# Reading an antibody interface on a DUF86 protein

The surface covered by this binder is mostly helical. It belongs to a bacterial DUF86 domain-containing protein, and it combines charged glutamate and arginine side chains with patches of small residues such as alanine, glycine and serine. The binder is an antibody Fv, made of heavy and light variable domains.

Target sequence: MTAFDRMLLAEKVAAVERHLSRVESRLPGEPAQFTPGTDSSDAVILHLWQAVQIVIDLALAACIHFKLGTPASYAEAFRLLADDGKLEKELAERLVLAAGFRNAVAHAYERLDMERVYRAARNGPADLRAFLGALAGKVRS

Starting design: VH: QVQLQESGPGLVKPSQTLSLTCSFSGFSLTTSFPGIGWIRQPSGKGLEWLAHIRWGNDKFYNPSLKSRLTISKDTSKNQVSLKITSVTAADTAVYFCAHSPSSYPKYPYWGQGTLVTVSS VL: DIQMTQSTSSLSASVGDRVTITCRASQSNNFALNWYQQKPGKAVKLLIYYGIVLQSGVPSRFSGSGSGTDYTLTISSLQQEDFATYFCQQAYTSSSTFGQGTKLEIK

Predicted structure:
Amino acid sequence: MTAFDRMLLAEKVAAVERHLSRVESRLPGEPAQFTPGTDSSDAVILHLWQAVQIVIDLALAACIHFKLGTPASYAEAFRLLADDGKLEKELAERLVLAAGFRNAVAHAYERLDMERVYRAARNGPADLRAFLGALAGKVRS
Amino acid sequence: QVQLQESGPGLVKPSQTLSLTCSFSGFSLTTSFPGIGWIRQPSGKGLEWLAHIRWGNDKFYNPSLKSRLTISKDTSKNQVSLKITSVTAADTAVYFCAHSPSSYPKYPYWGQGTLVTVSS
Amino acid sequence: DIQMTQSTSSLSASVGDRVTITCRASQSNNFALNWYQQKPGKAVKLLIYYGIVLQSGVPSRFSGSGSGTDYTLTISSLQQEDFATYFCQQAYTSSSTFGQGTKLEIK
Repeated sequence: MTAFDRMLLAEKVAAVERHLSRVESRLPGEPAQFTPGTDSSDAVILHLWQAVQIVIDLALAACIHFKLGTPASYAEAFRLLADDGKLEKELAERLVLAAGFRNAVAHAYERLDMERVYRAARNGPADLRAFLGALAGKVRS
Repeated sequence: QVQLQESGPGLVKPSQTLSLTCSFSGFSLTTSFPGIGWIRQPSGKGLEWLAHIRWGNDKFYNPSLKSRLTISKDTSKNQVSLKITSVTAADTAVYFCAHSPSSYPKYPYWGQGTLVTVSS
Repeated sequence: DIQMTQSTSSLSASVGDRVTITCRASQSNNFALNWYQQKPGKAVKLLIYYGIVLQSGVPSRFSGSGSGTDYTLTISSLQQEDFATYFCQQAYTSSSTFGQGTKLEIK
């Protein structure tokens, strides 16, 4: 497994970037154009949710790889990585909030606050990309 | 299929304004983050990034050249333009446009380039 | 602004060689680095993004790595078609910069 850590990471990074590109290529320029129940808005939400899920899974796997223990939650996973110097602490806390978005989508899709979803889709990709860069720089070189 | 083609004047006299156009197809212009960048290469030298425009109207310029550069788009014509004022012989180069499909600044799609010579 | 330095302007190598091309960032760029290949008469080709991810259609003999501000592009077994100029690009800030390029020549 250790000999292929970079290859597995590269596959997951490519998947996250593919989802983020699909978010960004479909997110309308004006928040008012981001309305519920359209093919475009559903695709944005789905791809953002998928990107966040992969990032959560990477954070959990990274904790195991760096021997930081088995985190009890995704929030603990990001915080363990930050405590170990793999992530900046402020980035880790924003990623915990991003994972909250993933939970909101999973449990309350029809009641989503579309203005908040729009802001998550517009601003969230930067934090997810920062996570990918931080992790790529810490895996075996 | 993403396609890009640069067009320009070929020859420009010193002190004039160089105007370049990137004509493109194969991607949506109604979103915010994708866009077009301009890169140039003087003969026998490396690549120099010049400017980038996103469809959401974010514009980014090489800081050392910013006072001379203007990037703009005309989405009705599928075109992005770059103007470089007060040209000198140092502006002689092949000029490329390239497409970034997201806010991560990578350019998987490039035009073939167009040569611009600055000469009296 | 982040400057990218490719200290080697030219390398000579033979088909089958393992080749490493290096690039250094003037400050931390969070592994946000891309590699490009340029051949005369052909479009510039993206090889690697995020320091380690192969662009679709790029042969697996190409790989990227890095540590701190130092990045490498490796070609594990050089092929005839790999003789070209290689550029790194920092992708951390929106005002991007390229390295000077490294020309890989046949020995």

All complexes here are computed models, so both structures and binding outcomes are predictions rather than measurements. Binder residues carry H: or L: for their chain, and target residues have no prefix. Numbering runs sequentially along each chain, without an antibody scheme. Each mutant is built from, and compared with, the working design, meaning the best design so far.

## The charged patch at Glu17 and Arg129

The mutant H:S102R + L:Y49F is predicted to be very damaging. In the starting design, H:Ser102 of CDR-H3 hydrogen bonds to Glu17 and Arg129 and rests against Ser21, while framework residue L:Tyr49 lies against Glu17. The mutant cannot be placed reliably on the target. A long cation beside Arg129 could cause crowding and repulsion, but this pair alone cannot separate the two mutations.

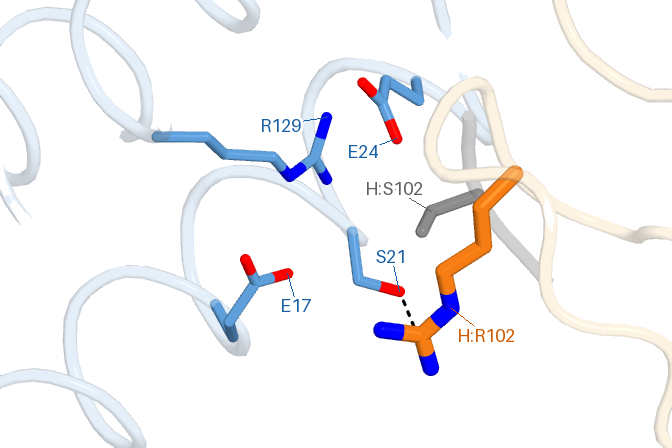
H:S102R is shown with the old side chain in gray, the new one in orange, and target residues Glu17, Ser21, Glu24 and Arg129 in blue. Here and below, any dashes link polar atoms that lie close in one sampled model; some don't hold up in repeat predictions, and the text doesn't count them.

On its own, L:Y49F ranks about the same as the working design and is not kept. Phenylalanine meets Glu17 as tyrosine does, so the hydroxyl appears dispensable. This points to H:S102R as the likely source of the preceding damage.

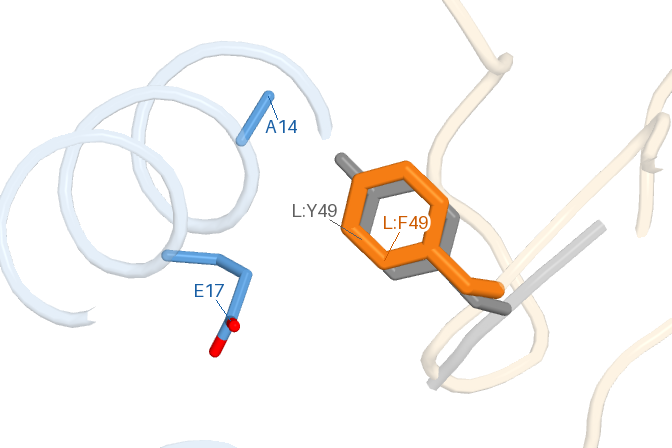
L:Y49F is shown beside target Ala14 and Glu17.

With L:Y50D, predicted affinity decreases sharply. L:Tyr50 in CDR-L2 lies against Val13, Glu17 and Arg129 and hydrogen bonds to both charged residues. The mutant has no dependable binding geometry. Aspartate probably fails to replace the ring's reach and surface, and it brings a negative charge near Glu17.

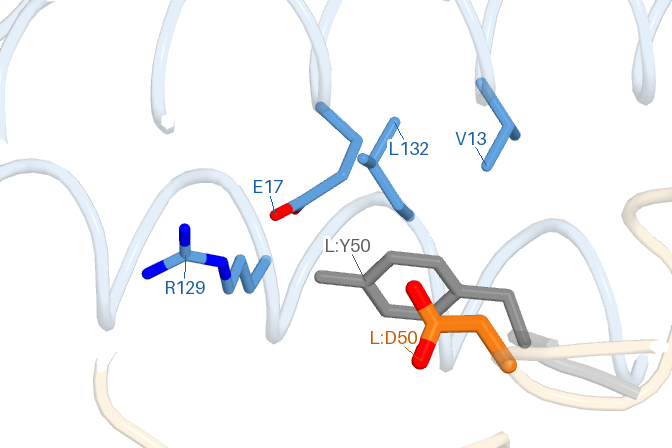
L:Y50D, overlaid on the working design's pose, appears with target Val13, Glu17, Arg129 and Leu132.

## Packing along the helices

The modelled interface deteriorates severely with H:T31H + L:V53F. H:Thr31 in CDR-H1 contacts Ser25, Arg26 and Leu27, and L:Val53 in CDR-L2 fits against the nonpolar Ala10, Val13 and Ala14. Both mutations replace compact branched side chains with rings, and the complex becomes uncertain. Crowding is plausible at either site.

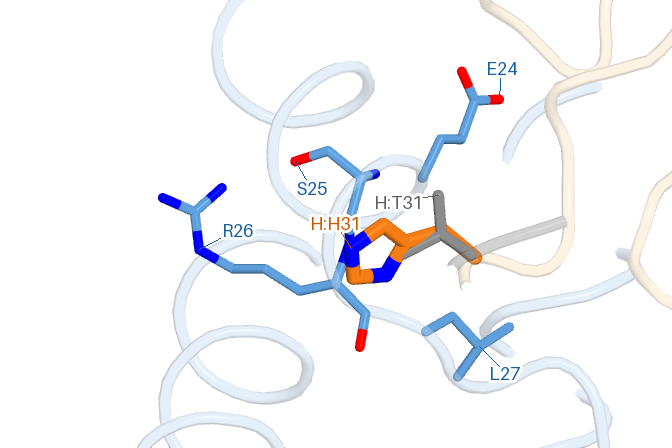
H:T31H is drawn with target Glu24, Ser25, Arg26 and Leu27.

H:Y104W ranks worse. Both the old and new rings at this CDR-H3 position lean on Arg129, but in the mutant L:Tyr50 loses its packing against Glu17. The larger indole may disturb the surrounding arrangement even while preserving its own contact.

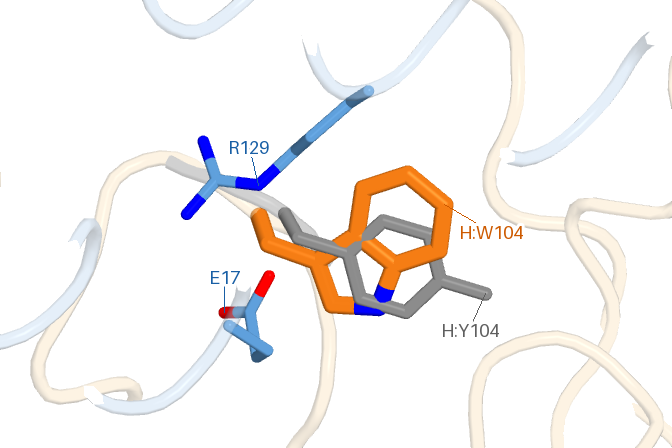
H:Y104W appears with target Glu17 and Arg129.

L:F31N makes the modelled interaction much stronger and enters the working design. In CDR-L1, L:Phe31 covers Gly133, Ala136 and Gly137, whereas asparagine contacts Gly133 and Ala136. Elsewhere, L:Tyr50 gains packing against Leu132 and framework residue L:Ser67 reaches Gly137, while L:Ile52 leaves Arg6. A helix face of glycine and alanine offers little to enclose a phenyl ring, so a smaller residue may let the light chain settle more comfortably.

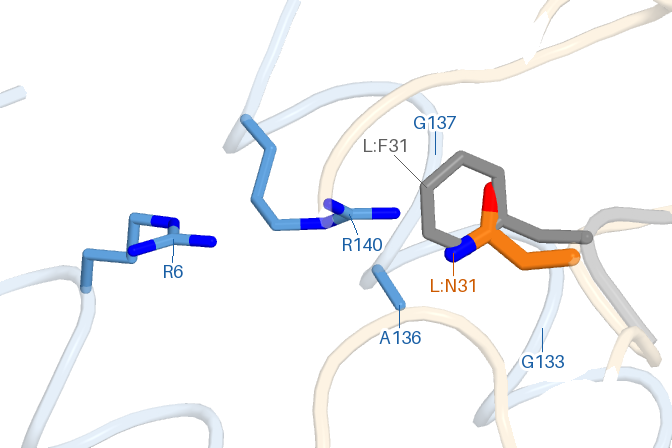
L:F31N is shown with target Arg6, Gly133, Ala136, Gly137 and Arg140.

## Side chains facing Glu17

H:S102Y ranks far worse. In the working design, H:Ser102 hydrogen bonds to Glu17 and sits against Ser21, but tyrosine yields no trustworthy placement. Since both residues offer a hydroxyl, size is the likelier problem, as it may also be for arginine.

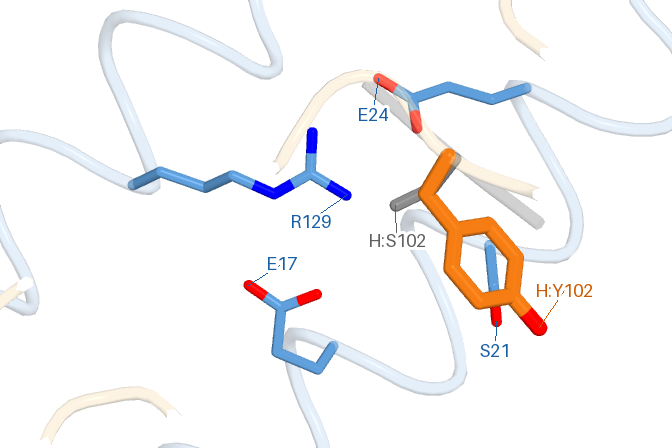
H:S102Y is drawn among target Glu17, Ser21, Glu24 and Arg129.

The modelled interaction gets much weaker with L:Y49D. Where L:Tyr49 rests against Glu17, aspartate only grazes it. H:Lys106 gains a salt bridge to Glu17 and H:Ser102 gains contact with Glu24, yet these do not compensate. Because phenylalanine is tolerated here, the cost probably comes from losing the ring, placing an acid near Glu17, or both.

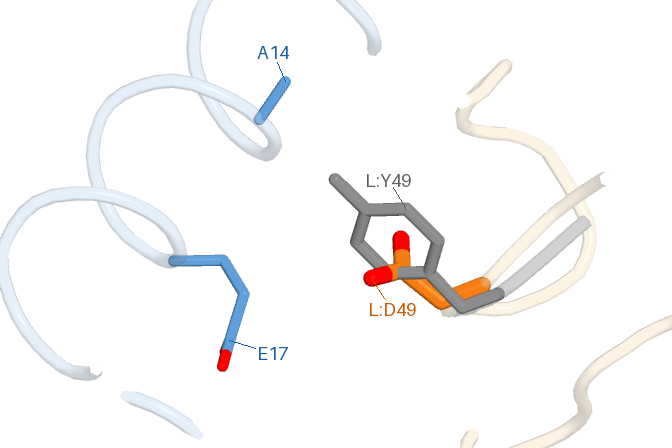
L:Y49D appears beside target Ala14 and Glu17.

## The heavy-chain loops around Glu24 and Arg122

H:F33N + H:P34N is predicted to be severely damaging. Within CDR-H1, H:Phe33 lies against Glu24 and Arg122, and H:Pro34 brushes Glu24. The double mutant has no reliable position on the target. Replacing proline could loosen the loop, although the two effects are not separated here.

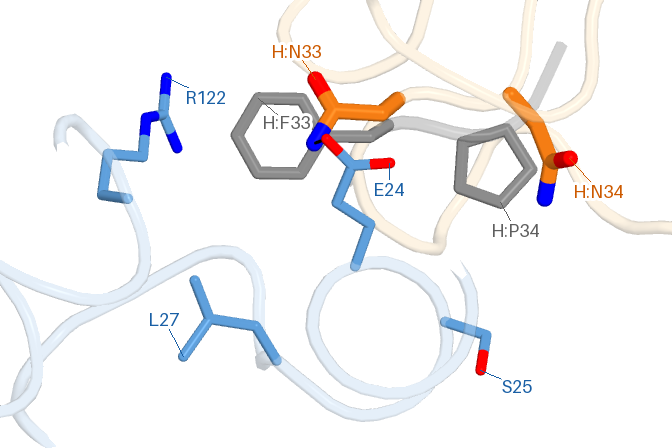
H:F33N + H:P34N is shown with target Glu24, Ser25, Leu27 and Arg122.

Predicted affinity increases with H:F33G, which is carried forward. The ring's packing gives way to a hydrogen bond between the backbones of H:Gly33 and Glu24. H:Ser32 loses its hydrogen bond to Arg122 but also pairs its backbone with that of Glu24, and H:Thr31 gains hydrogen bonds to the backbone of Glu24 and Ser25. Glycine's small size and conformational freedom probably let the loop approach the end of this helix. Loss of the ring alone is therefore unlikely to explain the preceding result.

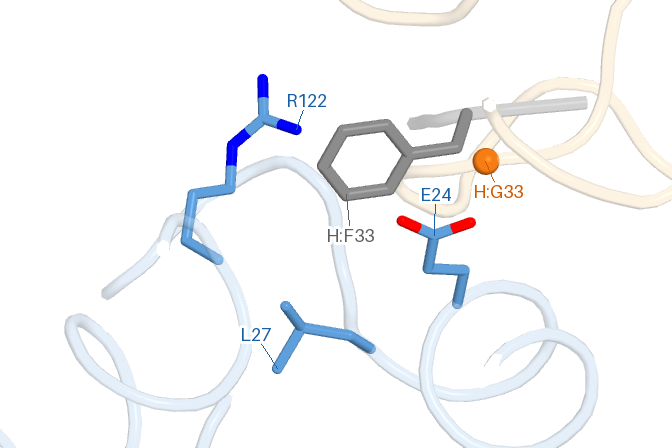
H:F33G is drawn with target Glu24, Leu27 and Arg122.

The pair H:S102H + L:V53W ranks far worse. H:Ser102 in the working design hydrogen bonds to Glu17 and Arg129, and L:Val53 fits against Ala10, Val13 and Ala14. The mutant's placement is too uncertain to assign new contacts. Neither mutation can be singled out, but the outcome agrees with the earlier mutants that add bulk at these sites.

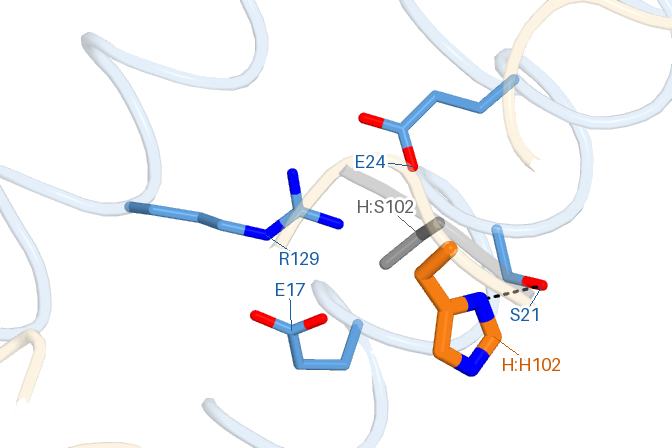
H:S102H appears among target Glu17, Ser21, Glu24 and Arg129.

The modelled interface improves with H:W55G + H:P105L, and both mutations join the working design. H:Trp55 in CDR-H2 contacts Gly29, Glu30 and Arg122, whereas glycine makes no persistent contact. At H:105 in CDR-H3, neither proline nor leucine consistently touches the target. L:Tyr50 also loses its hydrogen bond to Arg129. These contacts do not explain the gain, and the credit belongs to the pair.

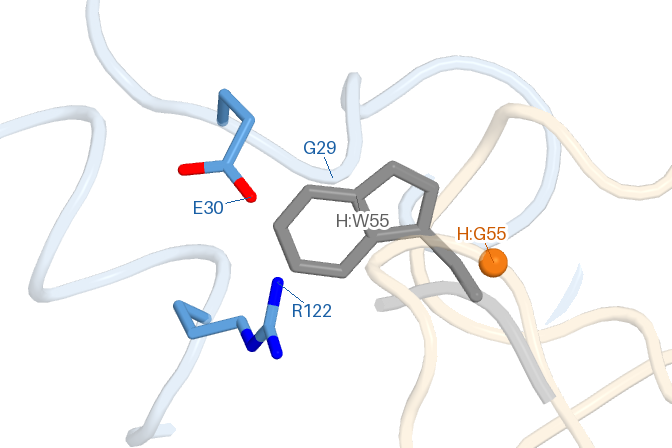
H:W55G is shown with target Gly29, Glu30 and Arg122.

## The CDR-L1 and CDR-H1 edges

L:N31I is predicted to be tolerated, with essentially no change in rank, and the working design keeps asparagine. L:Asn31 sits against Gly133 and Ala136, while isoleucine only skims Gly133. Its neighbor L:Asn30 loses contact with Gly133 and its hydrogen bonds to the backbone of Ala130 and Ala134, at no evident cost. The earlier benefit at L:31 thus seems to come more from removing phenylalanine than from adding an amide.

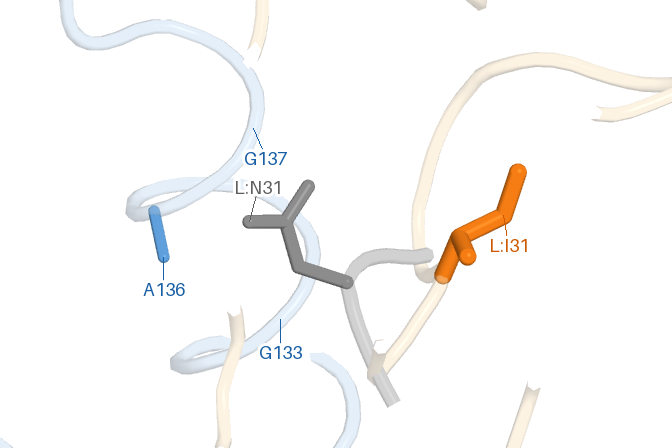
L:N31I is drawn beside target Gly133, Ala136 and Gly137.

With L:N30W, the modelled interaction gets weaker. Tryptophan lies against Ala134, giving up asparagine's contact with Gly133 and its hydrogen bonds to the backbone of Ala130 and Ala134. The previous mutant loses those same interactions without penalty, so a bulky ring on this shallow surface may be the greater difficulty.

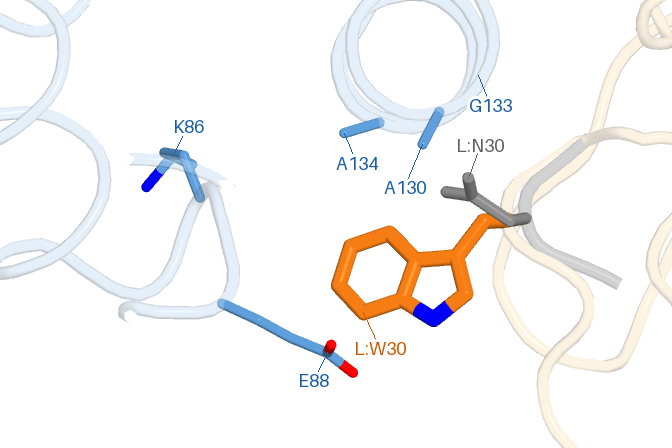
L:N30W appears with target Lys86, Glu88, Ala130, Gly133 and Ala134.

H:T31R + L:N31V leaves predicted affinity about level and is not adopted. Arginine retains threonine's packing against Ser25, Arg26 and Leu27 but lacks its hydrogen bonds to the target backbone. Valine only brushes Gly133, and L:Asn30 again loses its contacts. Meanwhile, L:Asn29 gains a hydrogen bond to Glu88, and H:Arg54 comes close to the similarly charged Arg122. Gains and losses may offset one another.

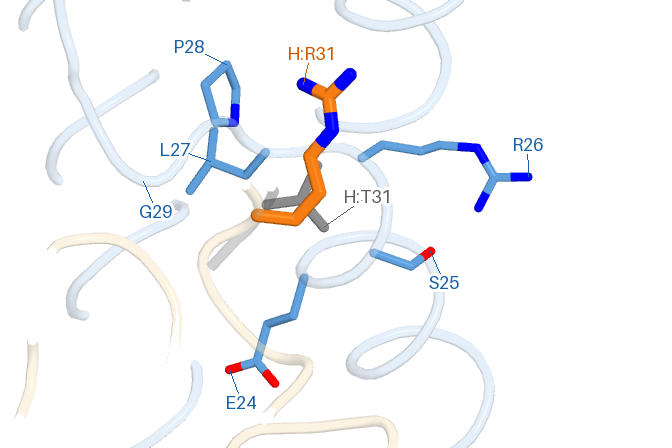
H:T31R is shown along the target stretch from Glu24 to Gly29.

## The interface as a whole

The best design overall carries L:F31N + H:F33G + H:W55G + H:P105L. It ranks far better than the start, and its interface is predicted with confidence.

Final design: VH: QVQLQESGPGLVKPSQTLSLTCSFSGFSLTTSGPGIGWIRQPSGKGLEWLAHIRGGNDKFYNPSLKSRLTISKDTSKNQVSLKITSVTAADTAVYFCAHSPSSYLKYPYWGQGTLVTVSS VL: DIQMTQSTSSLSASVGDRVTITCRASQSNNNALNWYQQKPGKAVKLLIYYGIVLQSGVPSRFSGSGSGTDYTLTISSLQQEDFATYFCQQAYTSSSTFGQGTKLEIK

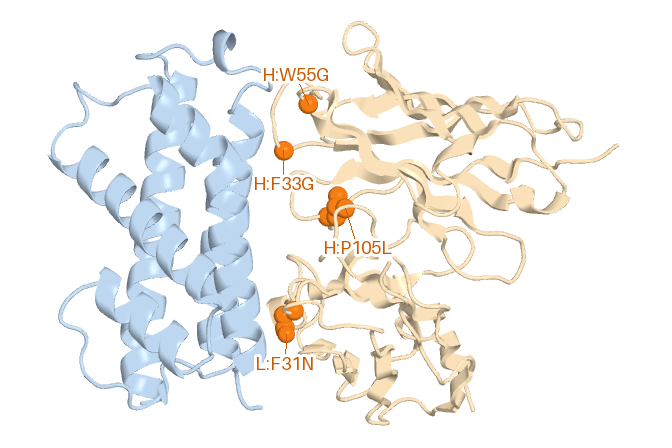
The final complex has the target in pale blue and the binder in pale orange, with side chains that differ from the start as orange spheres.

At the charged patch, the predictions favor small polar residues supported by aromatic rings. H:Ser102 and H:Ser103 together hydrogen bond to Glu17, Glu24 and Arg129. H:Tyr104 lies against Arg129, L:Tyr50 spans Val13, Glu17, Arg129 and Leu132, and L:49 accepts tyrosine or phenylalanine. Nearby, aliphatic L:Ile52 and L:Val53 cover nonpolar surface, while on the heavy-chain side H:Asp58 forms a salt bridge with Arg122.

At the edges, the models favor residues that allow a close approach: glycine at H:33, where CDR-H1 hydrogen bonds to the target backbone, and modest side chains at L:30 and L:31 facing the helix around Gly133. They disfavor bulk at H:102, aspartate at L:49 or L:50, tryptophan at H:104 or L:30, and phenylalanine at L:31. Large rings at L:53 and replacement of H:Pro34 also merit caution, although that evidence comes only from paired mutations.